# A Walk-Through of an Antibody Design Run Against a Core-Binding Domain

The target is a core-binding (CB) domain-containing protein from Eubacteriales; the sequence shown may be one domain of it. Domains of this kind commonly help recombinases grip DNA.

Target sequence: MSNLYEKMKFEMELRGYSQNTKKHYLNHVRLLERFCNKPLEQILSDEIKQYLHHRIKKGVSYSNIDISCNAFKVMFNSVLKRNWSDDIIIRPKY

The site is built mostly from helices. One stretch runs from Arg30 through Cys36, a short loop follows at Asn37, Lys38 and Pro39, and the chain turns helical again at Leu40, Glu41 and Gln42. Glu47, Gln50, His54 and Lys58 lie on helices at one edge, and the N-terminal residues Met1 and Ser2 also come close. The surface is thus mixed: greasy patches, charges of both signs and exposed backbone.

The binder is an antibody Fv, a heavy-chain and a light-chain variable domain. Residues are numbered sequentially along each chain, not by an antibody scheme.

Starting design: VH: EVQLVESGGGLVQPGGSLRLSCAASGFTISDFWIHWVRQAPGKGLEWVASINPDSGLTYYADSVKGRFTISADTSKNTAYLQMNSLRAEDTAVYYCARTSEDLEIANVLEYWGQGTLVTVSS VL: DIQMTQSPSSLSASVGDRVTITCRASQSISSYLAWYQQKPGKAPKLLIYSASSLQSGVPSRFSGSRSGTDFTLTISSLQPEDFATYYCQQYYSKPYTFGEGTKVEIK

Here is the predicted structure of the unmutated complex.
């Protein structure tokens, strides 16, 4: 499992994402990993909530937060098979 | 140029205190994790503590938890290690290190200072 | 805590020799393994990250490999400047832990 980012890239290619979208999603996950200073396999849902809360406190828009949540669902649900619900990953309202 | 310069080491008696500084230049410390790693004379490397200066998140080795406090002052671009209740086994060269700017290897210790010696002796 | 068992503790070799140093992790660490070189009186220098990826500016004679929880640093043709102590380090989980070191001496 040394290459979770390549698996995530593969999943996004299957979804037909543009090159720019894939780059942004990968970067959103890498920033989470940096924030936690631990491997993706060890990141807990509460730590994702702490990260998103930190970004909200820094003034990051809810639309940017939604991009993070979508990227995290690809990594943690599709690649790591965590089956995390929307309750675990914050989503902005309409 | 990325540089980390440690200072504040010296001779201290058991039970005493010291504050180490890690002055950073060539980058903004709030963009990276800063770690302290120590090396007892003639021995190997031991990770001590980590801080994300932007978020305030910290981690500590069990051997120092409750005695050492890692902190940062982003206005001075400097990280600190406050060491209390020092013991003989804390005698070591203390290095500060910064993680890589390359997000693909964000948890790897890429840049190191040259260290500062702490000697805990009666 | 994850223990990193490094061997040998020291070795002597001639310039041009192939040198192999091993580390074993006490549990799976995936590929979250780095190798450092440390010369006397100096800070460690990063050589290898992610078990097998060469850090920028490091000569290509250095390589790393992984087989399960066993990790290997290889110097394909030892040079005089490679006289140093080498450490592995896992960065899979806190506490980060290092191997005990391998001192490489030139015959």
């Amino acid at each position: 499992m040394s290459n979770l980012y390549e698996k995530m890239k593969f999943e996004m290619e299957l979804r037909g994402y543009s090159q720019n979208t894939k780059k942004h999603y990968l970067n959103h996950v890498r920033l989470l990993e940096r924030f936690c200073n631990k491997p993706l396999e060890q990141i807990l849902s509460d730590e994702i909530k702490q990260y998103l809360h930190h970004r909200i406190k820094k003034g990051v828009s809810y639309s940017n937060i939604d991009i993070s949540c979508n990227a995290f669902k690809v990594m943690f649900n599709s690649v790591l098979k965590r089956n995390w619900s929307d309750d675990i990953i914050i989503r902005p309202k309409y | 140029e990325v540089q980390l310069v440690e200072s504040g080491g010296g001779l201290v008696q058991p039970g005493g205190s010291l504050r180490l500084s890690c002055a950073a230049s060539g980058f903004t410390i709030s963009d990276f994790w800063i770690h302290w790693v120590r090396q007892a004379p003639g021995k190997g490397l031991e990770w001590v503590a980590s801080i994300n200066p932007d978020s305030g998140l910290t981690y500590y080795a069990d051997s120092v938890k409750g005695r050492f406090t890692i902190s940062a002052d982003t206005s001075k671009n400097t990280a600190y290690l406050q060491m209390n209740s020092l013991r003989a086994e804390d005698t070591a060269v203390y290095y500060c290190a910064r993680t890589s700017e390359d997000l693909e290897i964000a948890n790897v210790l890429e840049y190191w200072g040259q260290g500062t010696l702490v000697t805990v002796s009666s | 805590d994850i223990q990193m068992t490094q061997s040998p503790s020291s070795l002597s070799a001639s310039v041009g020799d192939r040198v192999t140093i091993t580390c074993r992790a006490s549990q799976s660490i995936s590929s979250y393994l780095a190798w450092y070189q440390q010369k006397p009186g100096k800070a460690p220098k990063l050589l290898i990250y992610s078990a097998s990826s060469l850090q920028s500016g490091v000569p290509s004679r250095f390589s790393g490999s992984r087989s399960g929880t066993d990790f290997t640093l290889t110097i394909s043709s030892l040079q005089p400047e490679d006289f140093a102590t080498y450490y592995c380090q896992q960065y899979y989980s806190k506490p980060y832990t290092f191997g005990e070191g391998t001192k490489v001496e030139i015959k």

Structures and outcomes alike are computed, not measured: each verdict on binding reflects how a structure prediction model scored the interface. Every round mutates the incumbent, the best design so far.

Round 1. The mutation is tyrosine in place of heavy-chain Asn107, in the third heavy-chain loop (CDR-H3). Asn107 hydrogen-bonds to the target's Asn37 and packs against it. The change is predicted to impair binding, so the incumbent stays. The model does not settle on a placement for the new side chain, so its contacts cannot be read. Tyrosine's much greater bulk may be hard to fit here.

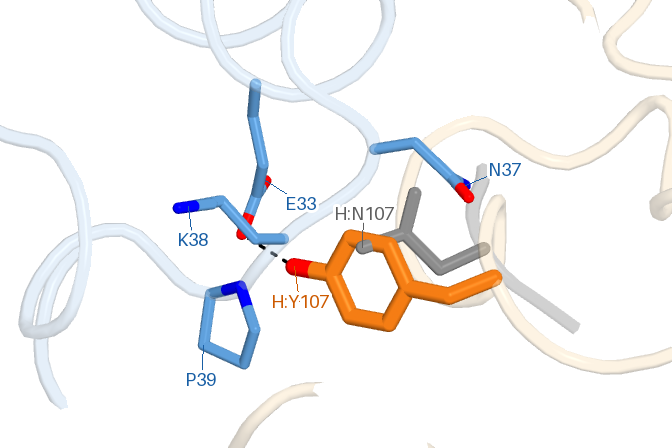
Close-up of tyrosine in place of heavy-chain Asn107, with the target's Glu33, Asn37, Lys38 and Pro39; the old side chain is gray, the new one orange and the target's residues blue. These views use one predicted model apiece and draw its polar contacts as dashes; some don't hold up in repeat predictions, and the text doesn't count them.

Round 2. Three mutations come together: glutamate in place of heavy-chain Asp54, and phenylalanine in place of both light-chain Tyr32 and light-chain Tyr91. Asp54 forms a hydrogen bond to the target's His54 and a salt bridge with its Lys58; Tyr32 packs on Pro39; Tyr91 has no lasting contact. The calculation strongly disfavors the set, and the incumbent is kept. The predicted complex is too uncertain to show why. Glutamate keeps the charge but is longer, and both phenylalanines lose a hydroxyl; nothing here separates their effects.

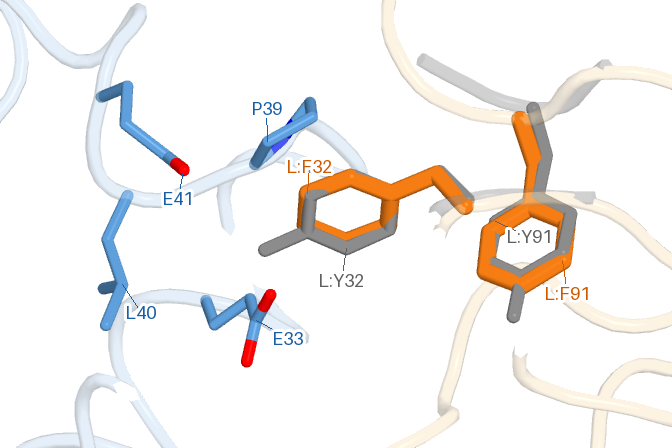
Close-up of phenylalanine in place of light-chain Tyr32 and Tyr91, the variant laid onto the earlier design's pose, with the target's Glu33, Pro39, Leu40 and Glu41.

Round 3. Again there are three mutations: proline in place of heavy-chain Leu103, leucine in place of heavy-chain Asn107, and tyrosine in place of light-chain Lys94. Leu103 packs on the target's Arg30, Leu31 and Arg34; Asn107 bonds to Asn37; the Lys94 side chain bonds to Asn37 and its backbone. Together they are predicted to improve binding, and all three carry forward. Leu107 now packs across Glu33, Asn37, Lys38 and Pro39. Tyr94 keeps the bonds to Asn37 and adds packing on Lys38, while Pro103 touches only Arg30. Broader nonpolar and aromatic contact around the loop may help, but the credit cannot be divided.

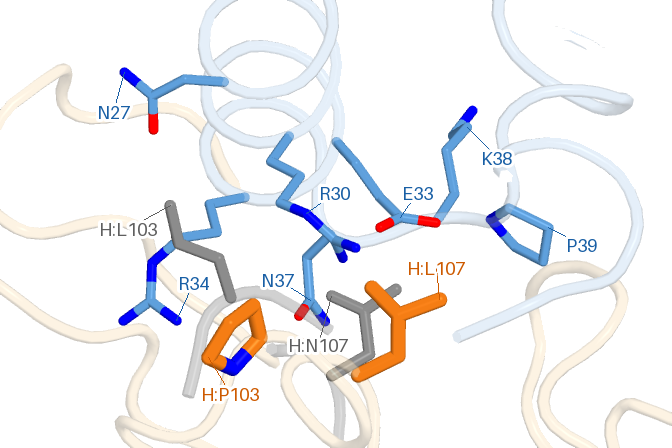
Close-up of leucine in place of heavy-chain Asn107 and proline in place of heavy-chain Leu103, with the target's Asn27, Arg30, Glu33, Arg34, Asn37, Lys38 and Pro39.

Round 4. The mutations are glycine in place of heavy-chain Ser100, alanine in place of light-chain Tyr91, and asparagine in place of light-chain Tyr94. Ser100 makes a backbone hydrogen bond to the target's Arg34, Tyr91 lightly grazes Pro39, and Tyr94 bonds to Asn37 and packs on Lys38. Predicted affinity is far lower, and the incumbent remains. No trustworthy contacts emerge. Losing the aromatic ring at 94 could contribute, but the three changes are not separated.

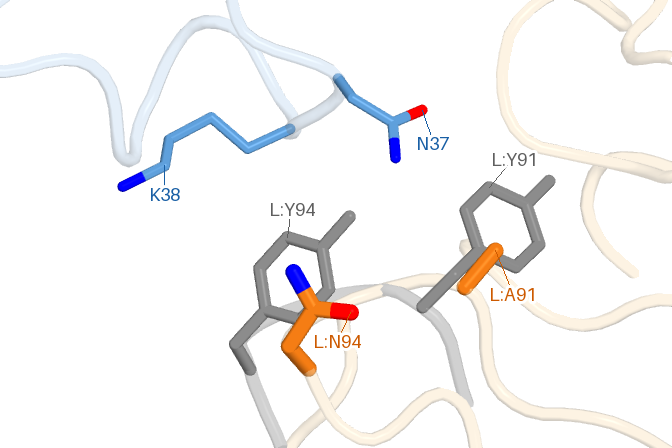
Close-up of asparagine in place of light-chain Tyr94 and alanine in place of light-chain Tyr91, with the target's Asn37 and Lys38.

Round 5. Glutamine in place of heavy-chain Ala106 is the only mutation. Ala106, in CDR-H3, makes just slight contact with the target's Arg34 and Asn37. The calculation favors the change, and Gln106 joins the incumbent. Its side chain hydrogen-bonds to the backbone of Arg30 and to Glu33, and packs on Arg34. A longer, polar side chain probably reaches partners that alanine cannot.

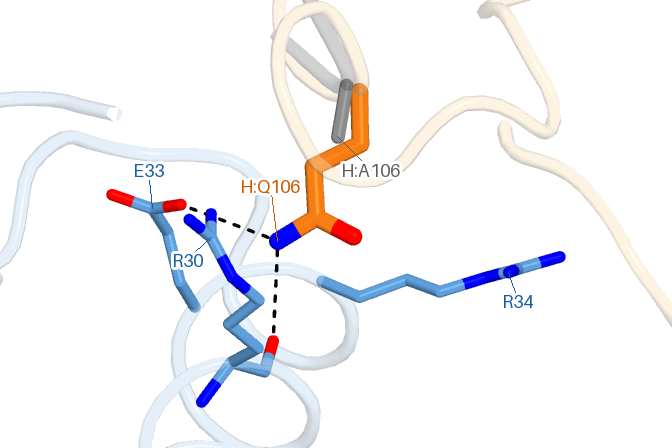
Close-up of glutamine in place of heavy-chain Ala106, with the target's Arg30, Glu33 and Arg34.

Round 6. Proline in place of heavy-chain Asp31 is combined with glycine in place of light-chain Ser30 and methionine in place of light-chain Tyr91. Asp31 makes a backbone hydrogen bond to the target's Arg34; Ser30 and Tyr91 have only faint contact, with Glu41 and Pro39. The trio is predicted to bind much more weakly and is dropped. The interface cannot be read with confidence. Proline's rigid backbone might disturb the contact at 31, though the other two changes could matter too.

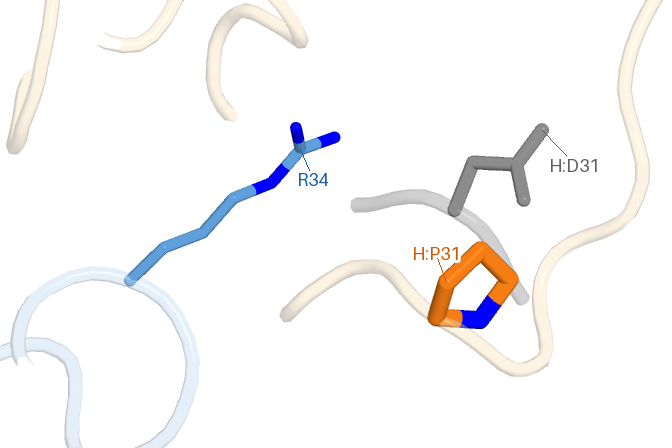
Close-up of proline in place of heavy-chain Asp31, with the target's Arg34.

Round 7. Here serine stands in place of heavy-chain Leu107, which packs on the target's Glu33, Asn37, Lys38 and Pro39. Binding is predicted to be much weaker, so leucine stays. Ser107 only skims Asn37 and Lys38, and bonds made by heavy-chain His35 to Asn37 and Gln106 to Glu33 disappear. Serine is probably too small and polar to replace leucine's packing.

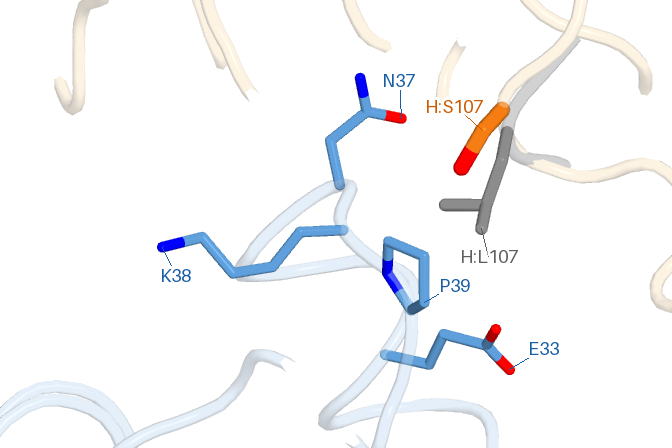
Close-up of serine in place of heavy-chain Leu107, with the target's Glu33, Asn37, Lys38 and Pro39.

Round 8. The mutation is leucine in place of heavy-chain Tyr59, in CDR-H2. Tyr59 hydrogen-bonds to the backbone of the target's Cys36 and packs on Lys38. The calculation disfavors the swap by a wide margin, and the incumbent holds. Leu59 finds no lasting contact, and neighboring bonds from heavy-chain His35 and Asn52 are lost as well. Leucine cannot form the side-chain hydrogen bond, a likely part of the cost.

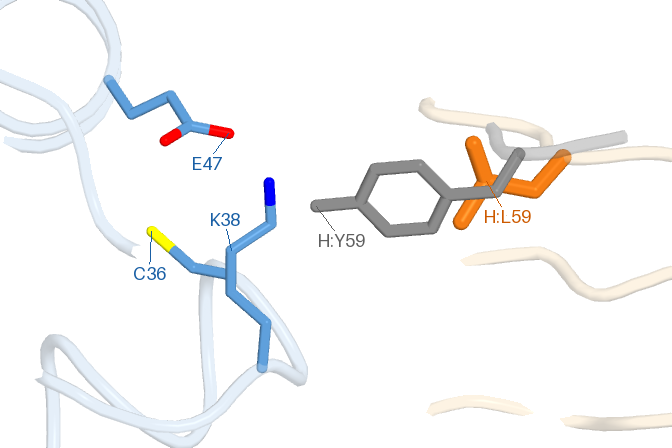
Close-up of leucine in place of heavy-chain Tyr59, with the target's Cys36, Lys38 and Glu47.

Round 9. Tyrosine in place of heavy-chain Asn52 alters another CDR-H2 position, where the asparagine side chain hydrogen-bonds to the backbone of the target's Phe35. Predicted affinity falls sharply, and Asn52 is retained. The modelled contacts are too unsure to interpret, but a large ring may not fit where a compact amide did.

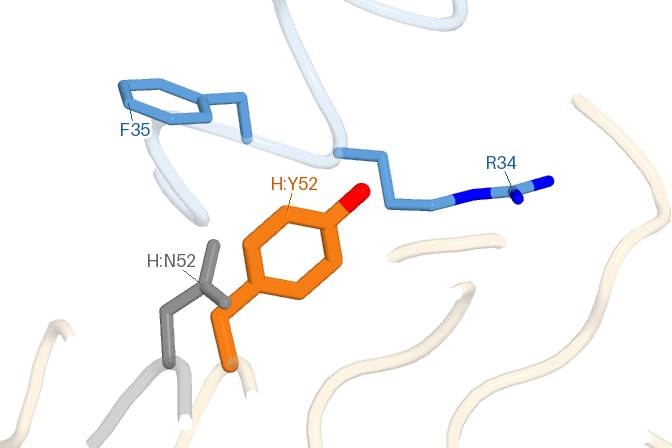
Close-up of tyrosine in place of heavy-chain Asn52, with the target's Arg34 and Phe35.

Round 10. Proline in place of heavy-chain Asp54 arrives with glutamine in place of light-chain Ser30 and leucine in place of light-chain Tyr92. Asp54 holds the target's His54 and Lys58, Ser30 barely meets Glu41, and Tyr92 bonds to and packs on Gln42. The combination is predicted to impair binding severely, leaving the incumbent unchanged. Its interface is not resolved. Proline removes a negative charge and leucine a hydroxyl, but either, or the change at 30, could be to blame.

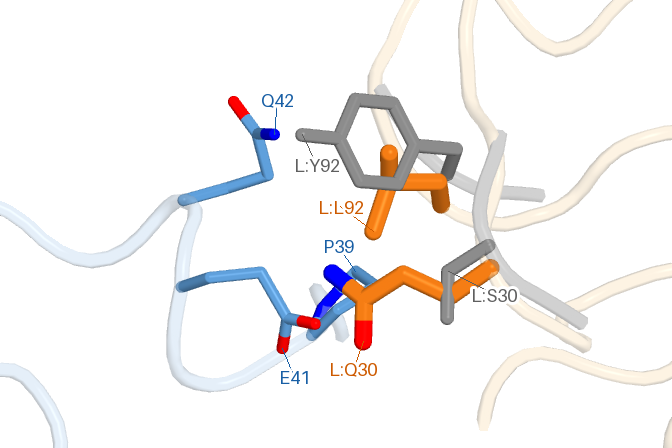
Close-up of leucine in place of light-chain Tyr92 and glutamine in place of light-chain Ser30, the variant laid onto the earlier design's pose, with the target's Pro39, Glu41 and Gln42.

Round 11. Aspartate takes the place of light-chain Tyr94, which bonds to the target's Asn37 and its backbone and packs on Lys38. This single mutation is strongly disfavored by the calculation and goes no further. Asp94 makes no lasting contact, and heavy-chain bonds from His35, Asn52 and Tyr59 vanish. A negative charge near Lys38 evidently does not make up for the lost aromatic side chain in this model.

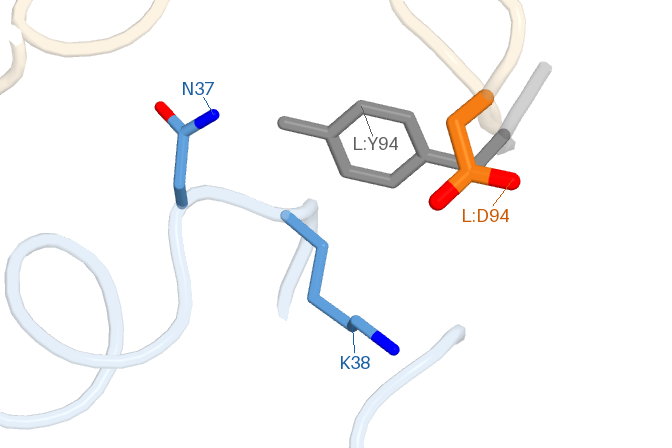
Close-up of aspartate in place of light-chain Tyr94, with the target's Asn37 and Lys38.

Round 12. Proline is placed at heavy-chain Leu107, the residue packed over the target's Glu33, Asn37, Lys38 and Pro39. The variant is predicted to bind far more weakly, and leucine remains. Pro107 has only marginal contact with Asn37 and Lys38, and Tyr59 loses its contacts with Cys36 and Lys38. Although proline is nonpolar, its short, rigid ring probably cannot cover the same surface.

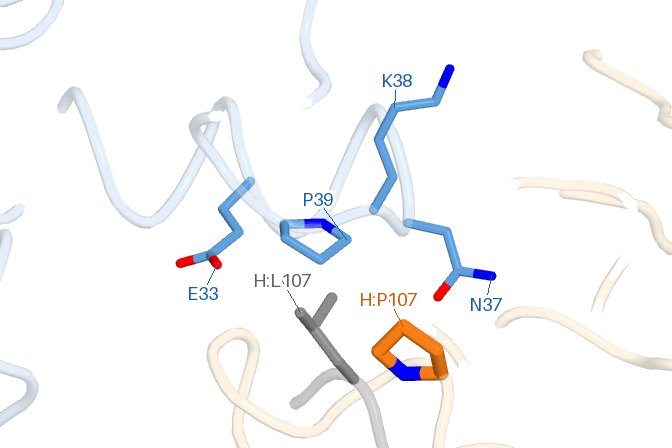
Close-up of proline in place of heavy-chain Leu107, with the target's Glu33, Asn37, Lys38 and Pro39.

Round 13. Tyrosine in place of heavy-chain Asp54 is tested alone. Asp54 supplies the hydrogen bond to the target's His54 and the salt bridge with Lys58. The predicted loss of binding is large, and aspartate stays. The new contacts cannot be assigned, but tyrosine lacks the negative charge that pairs with Lys58, a plausible cause.

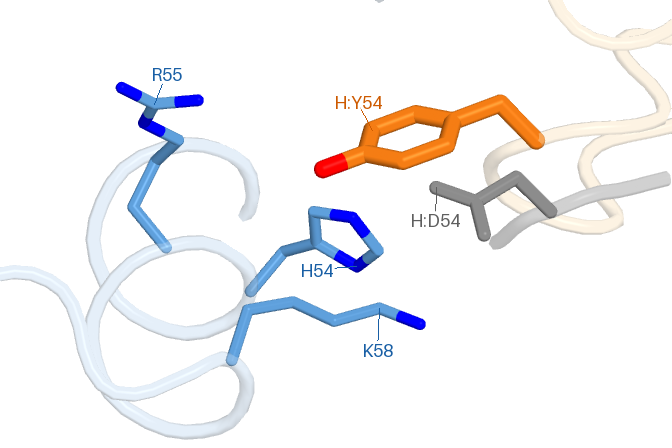
Close-up of tyrosine in place of heavy-chain Asp54, with the target's His54, Arg55 and Lys58.

Round 14. Arginine in place of heavy-chain Tyr59 revisits the residue that bonds to the backbone of the target's Cys36 and packs on Lys38. It is predicted to bind more tightly, and Arg59 enters the incumbent. Arg59 keeps the bond to Cys36 and gains a salt bridge with Glu47, despite sitting near the like-charged Lys38. The new charge pairing may outweigh that repulsion.

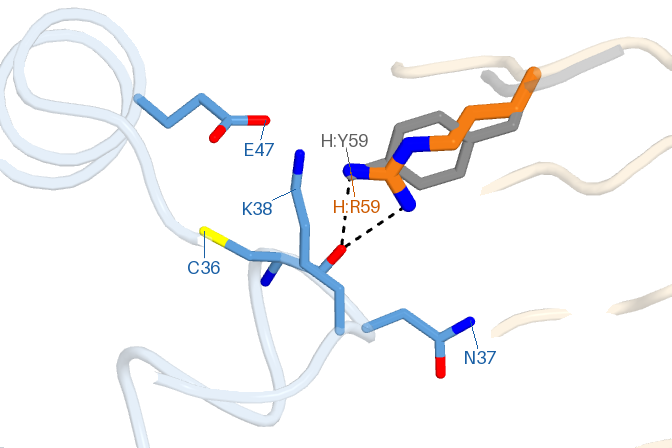
Close-up of arginine in place of heavy-chain Tyr59, with the target's Cys36, Asn37, Lys38 and Glu47.

Round 15. The mutations are arginine in place of heavy-chain Glu104, glycine in place of light-chain Ser31, and phenylalanine in place of light-chain Tyr92. Glu104 forms a salt bridge with the target's Arg30, Ser31 has no lasting contact, and Tyr92 bonds to and packs on Gln42. Predicted affinity is essentially unchanged, so the incumbent stands. Arg104 loses the salt bridge and scarcely meets Met1 and Arg30, while Phe92 packs on Glu41 and Gln42 without the hydrogen bond. The contacts do not explain why these losses cost so little.

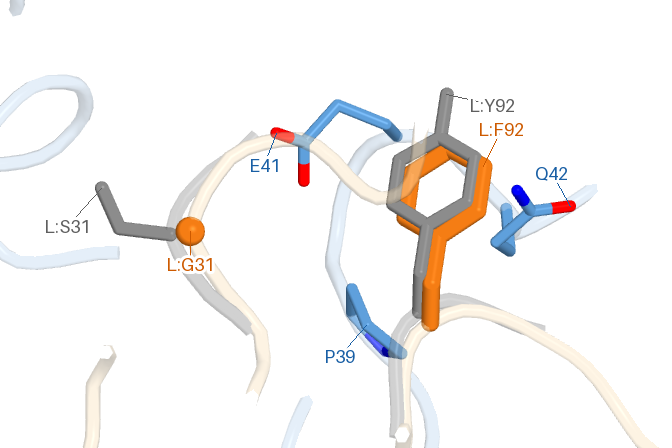
Close-up of phenylalanine in place of light-chain Tyr92 and glycine in place of light-chain Ser31, with the target's Pro39, Glu41 and Gln42.

Round 16. Glycine in place of light-chain Ser31 is now tried by itself, at a position with no lasting target contact. The calculation sees no real difference, and serine is kept. Gly31 makes no lasting contact either, which fits a site where the side chain matters little.

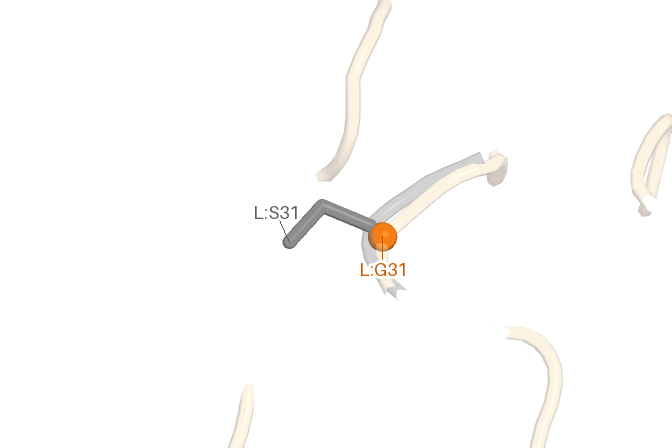
Close-up of glycine in place of light-chain Ser31, where no target residue is close enough to be drawn.

Round 17. Valine replaces light-chain Tyr32, which hydrogen-bonds to the target's Ser2 and Glu41 and packs on Pro39 and Glu41. The mutation is predicted to impair binding, and the incumbent survives. Val32 has only a slight touch on Pro39. It is smaller and has no hydroxyl, so it probably cannot supply either the bonds or the packing.

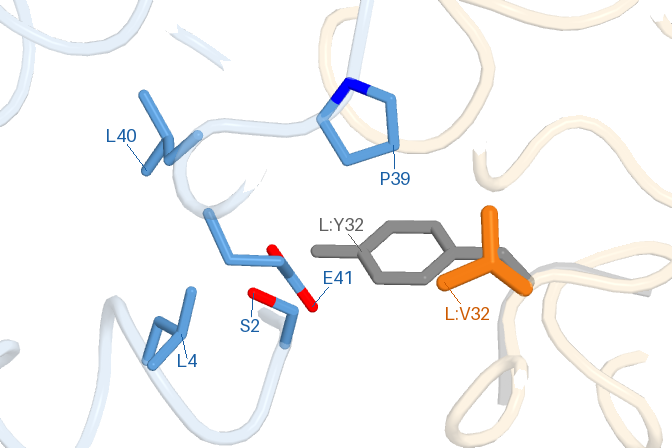
Close-up of valine in place of light-chain Tyr32, with the target's Ser2, Leu4, Pro39, Leu40 and Glu41.

The overall best is the incumbent set in round 14. It carries heavy-chain Arg59, Pro103, Gln106 and Leu107 and light-chain Tyr94, and is predicted to bind far more tightly than the starting design.

Final design: VH: EVQLVESGGGLVQPGGSLRLSCAASGFTISDFWIHWVRQAPGKGLEWVASINPDSGLTRYADSVKGRFTISADTSKNTAYLQMNSLRAEDTAVYYCARTSEDPEIQLVLEYWGQGTLVTVSS VL: DIQMTQSPSSLSASVGDRVTITCRASQSISSYLAWYQQKPGKAPKLLIYSASSLQSGVPSRFSGSRSGTDFTLTISSLQPEDFATYYCQQYYSYPYTFGEGTKVEIK

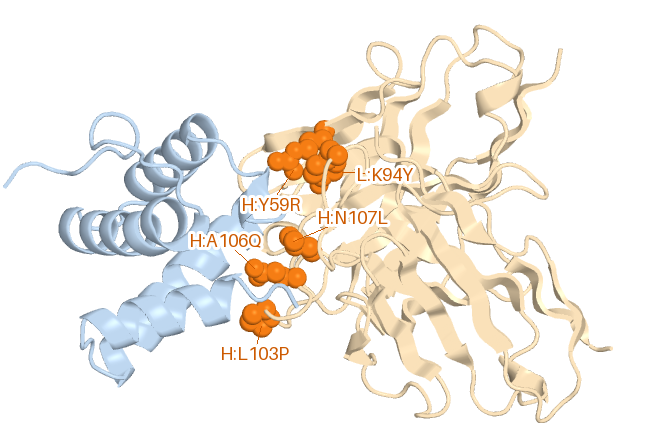
The whole final complex, with the target pale blue, the binder pale orange and the side chains that differ from the start shown as orange spheres.

What does this target want from a binder? The predictions favor a nonpolar side chain with reach at heavy-chain 107, over Glu33 through Pro39. Leucine arrived there with other changes, but serine and proline each lost when tested alone against it. At light-chain 94 they favor tyrosine, which both bonds to Asn37 and packs nearby; aspartate alone fails, and asparagine fails in a mixed set.

Polar side chains matter where the target exposes backbone or charge. Heavy-chain Gln106 serves Arg30 and Glu33, Asn52 serves Phe35, and Arg59 joins Cys36 to Glu47. At heavy-chain 54, aspartate suits His54 and Lys58: tyrosine alone is disfavored, while glutamate and proline failed only in company. Light-chain Tyr32 is worth keeping for its mix of packing and hydrogen bonding.

The changes to avoid are bulky rings at heavy-chain 52, small or rigid residues at 107, and a purely greasy side chain at 59. Light-chain 31 looks tolerant, and heavy-chain 104 and light-chain 92 may be, though their substitutions were neutral only as part of a set.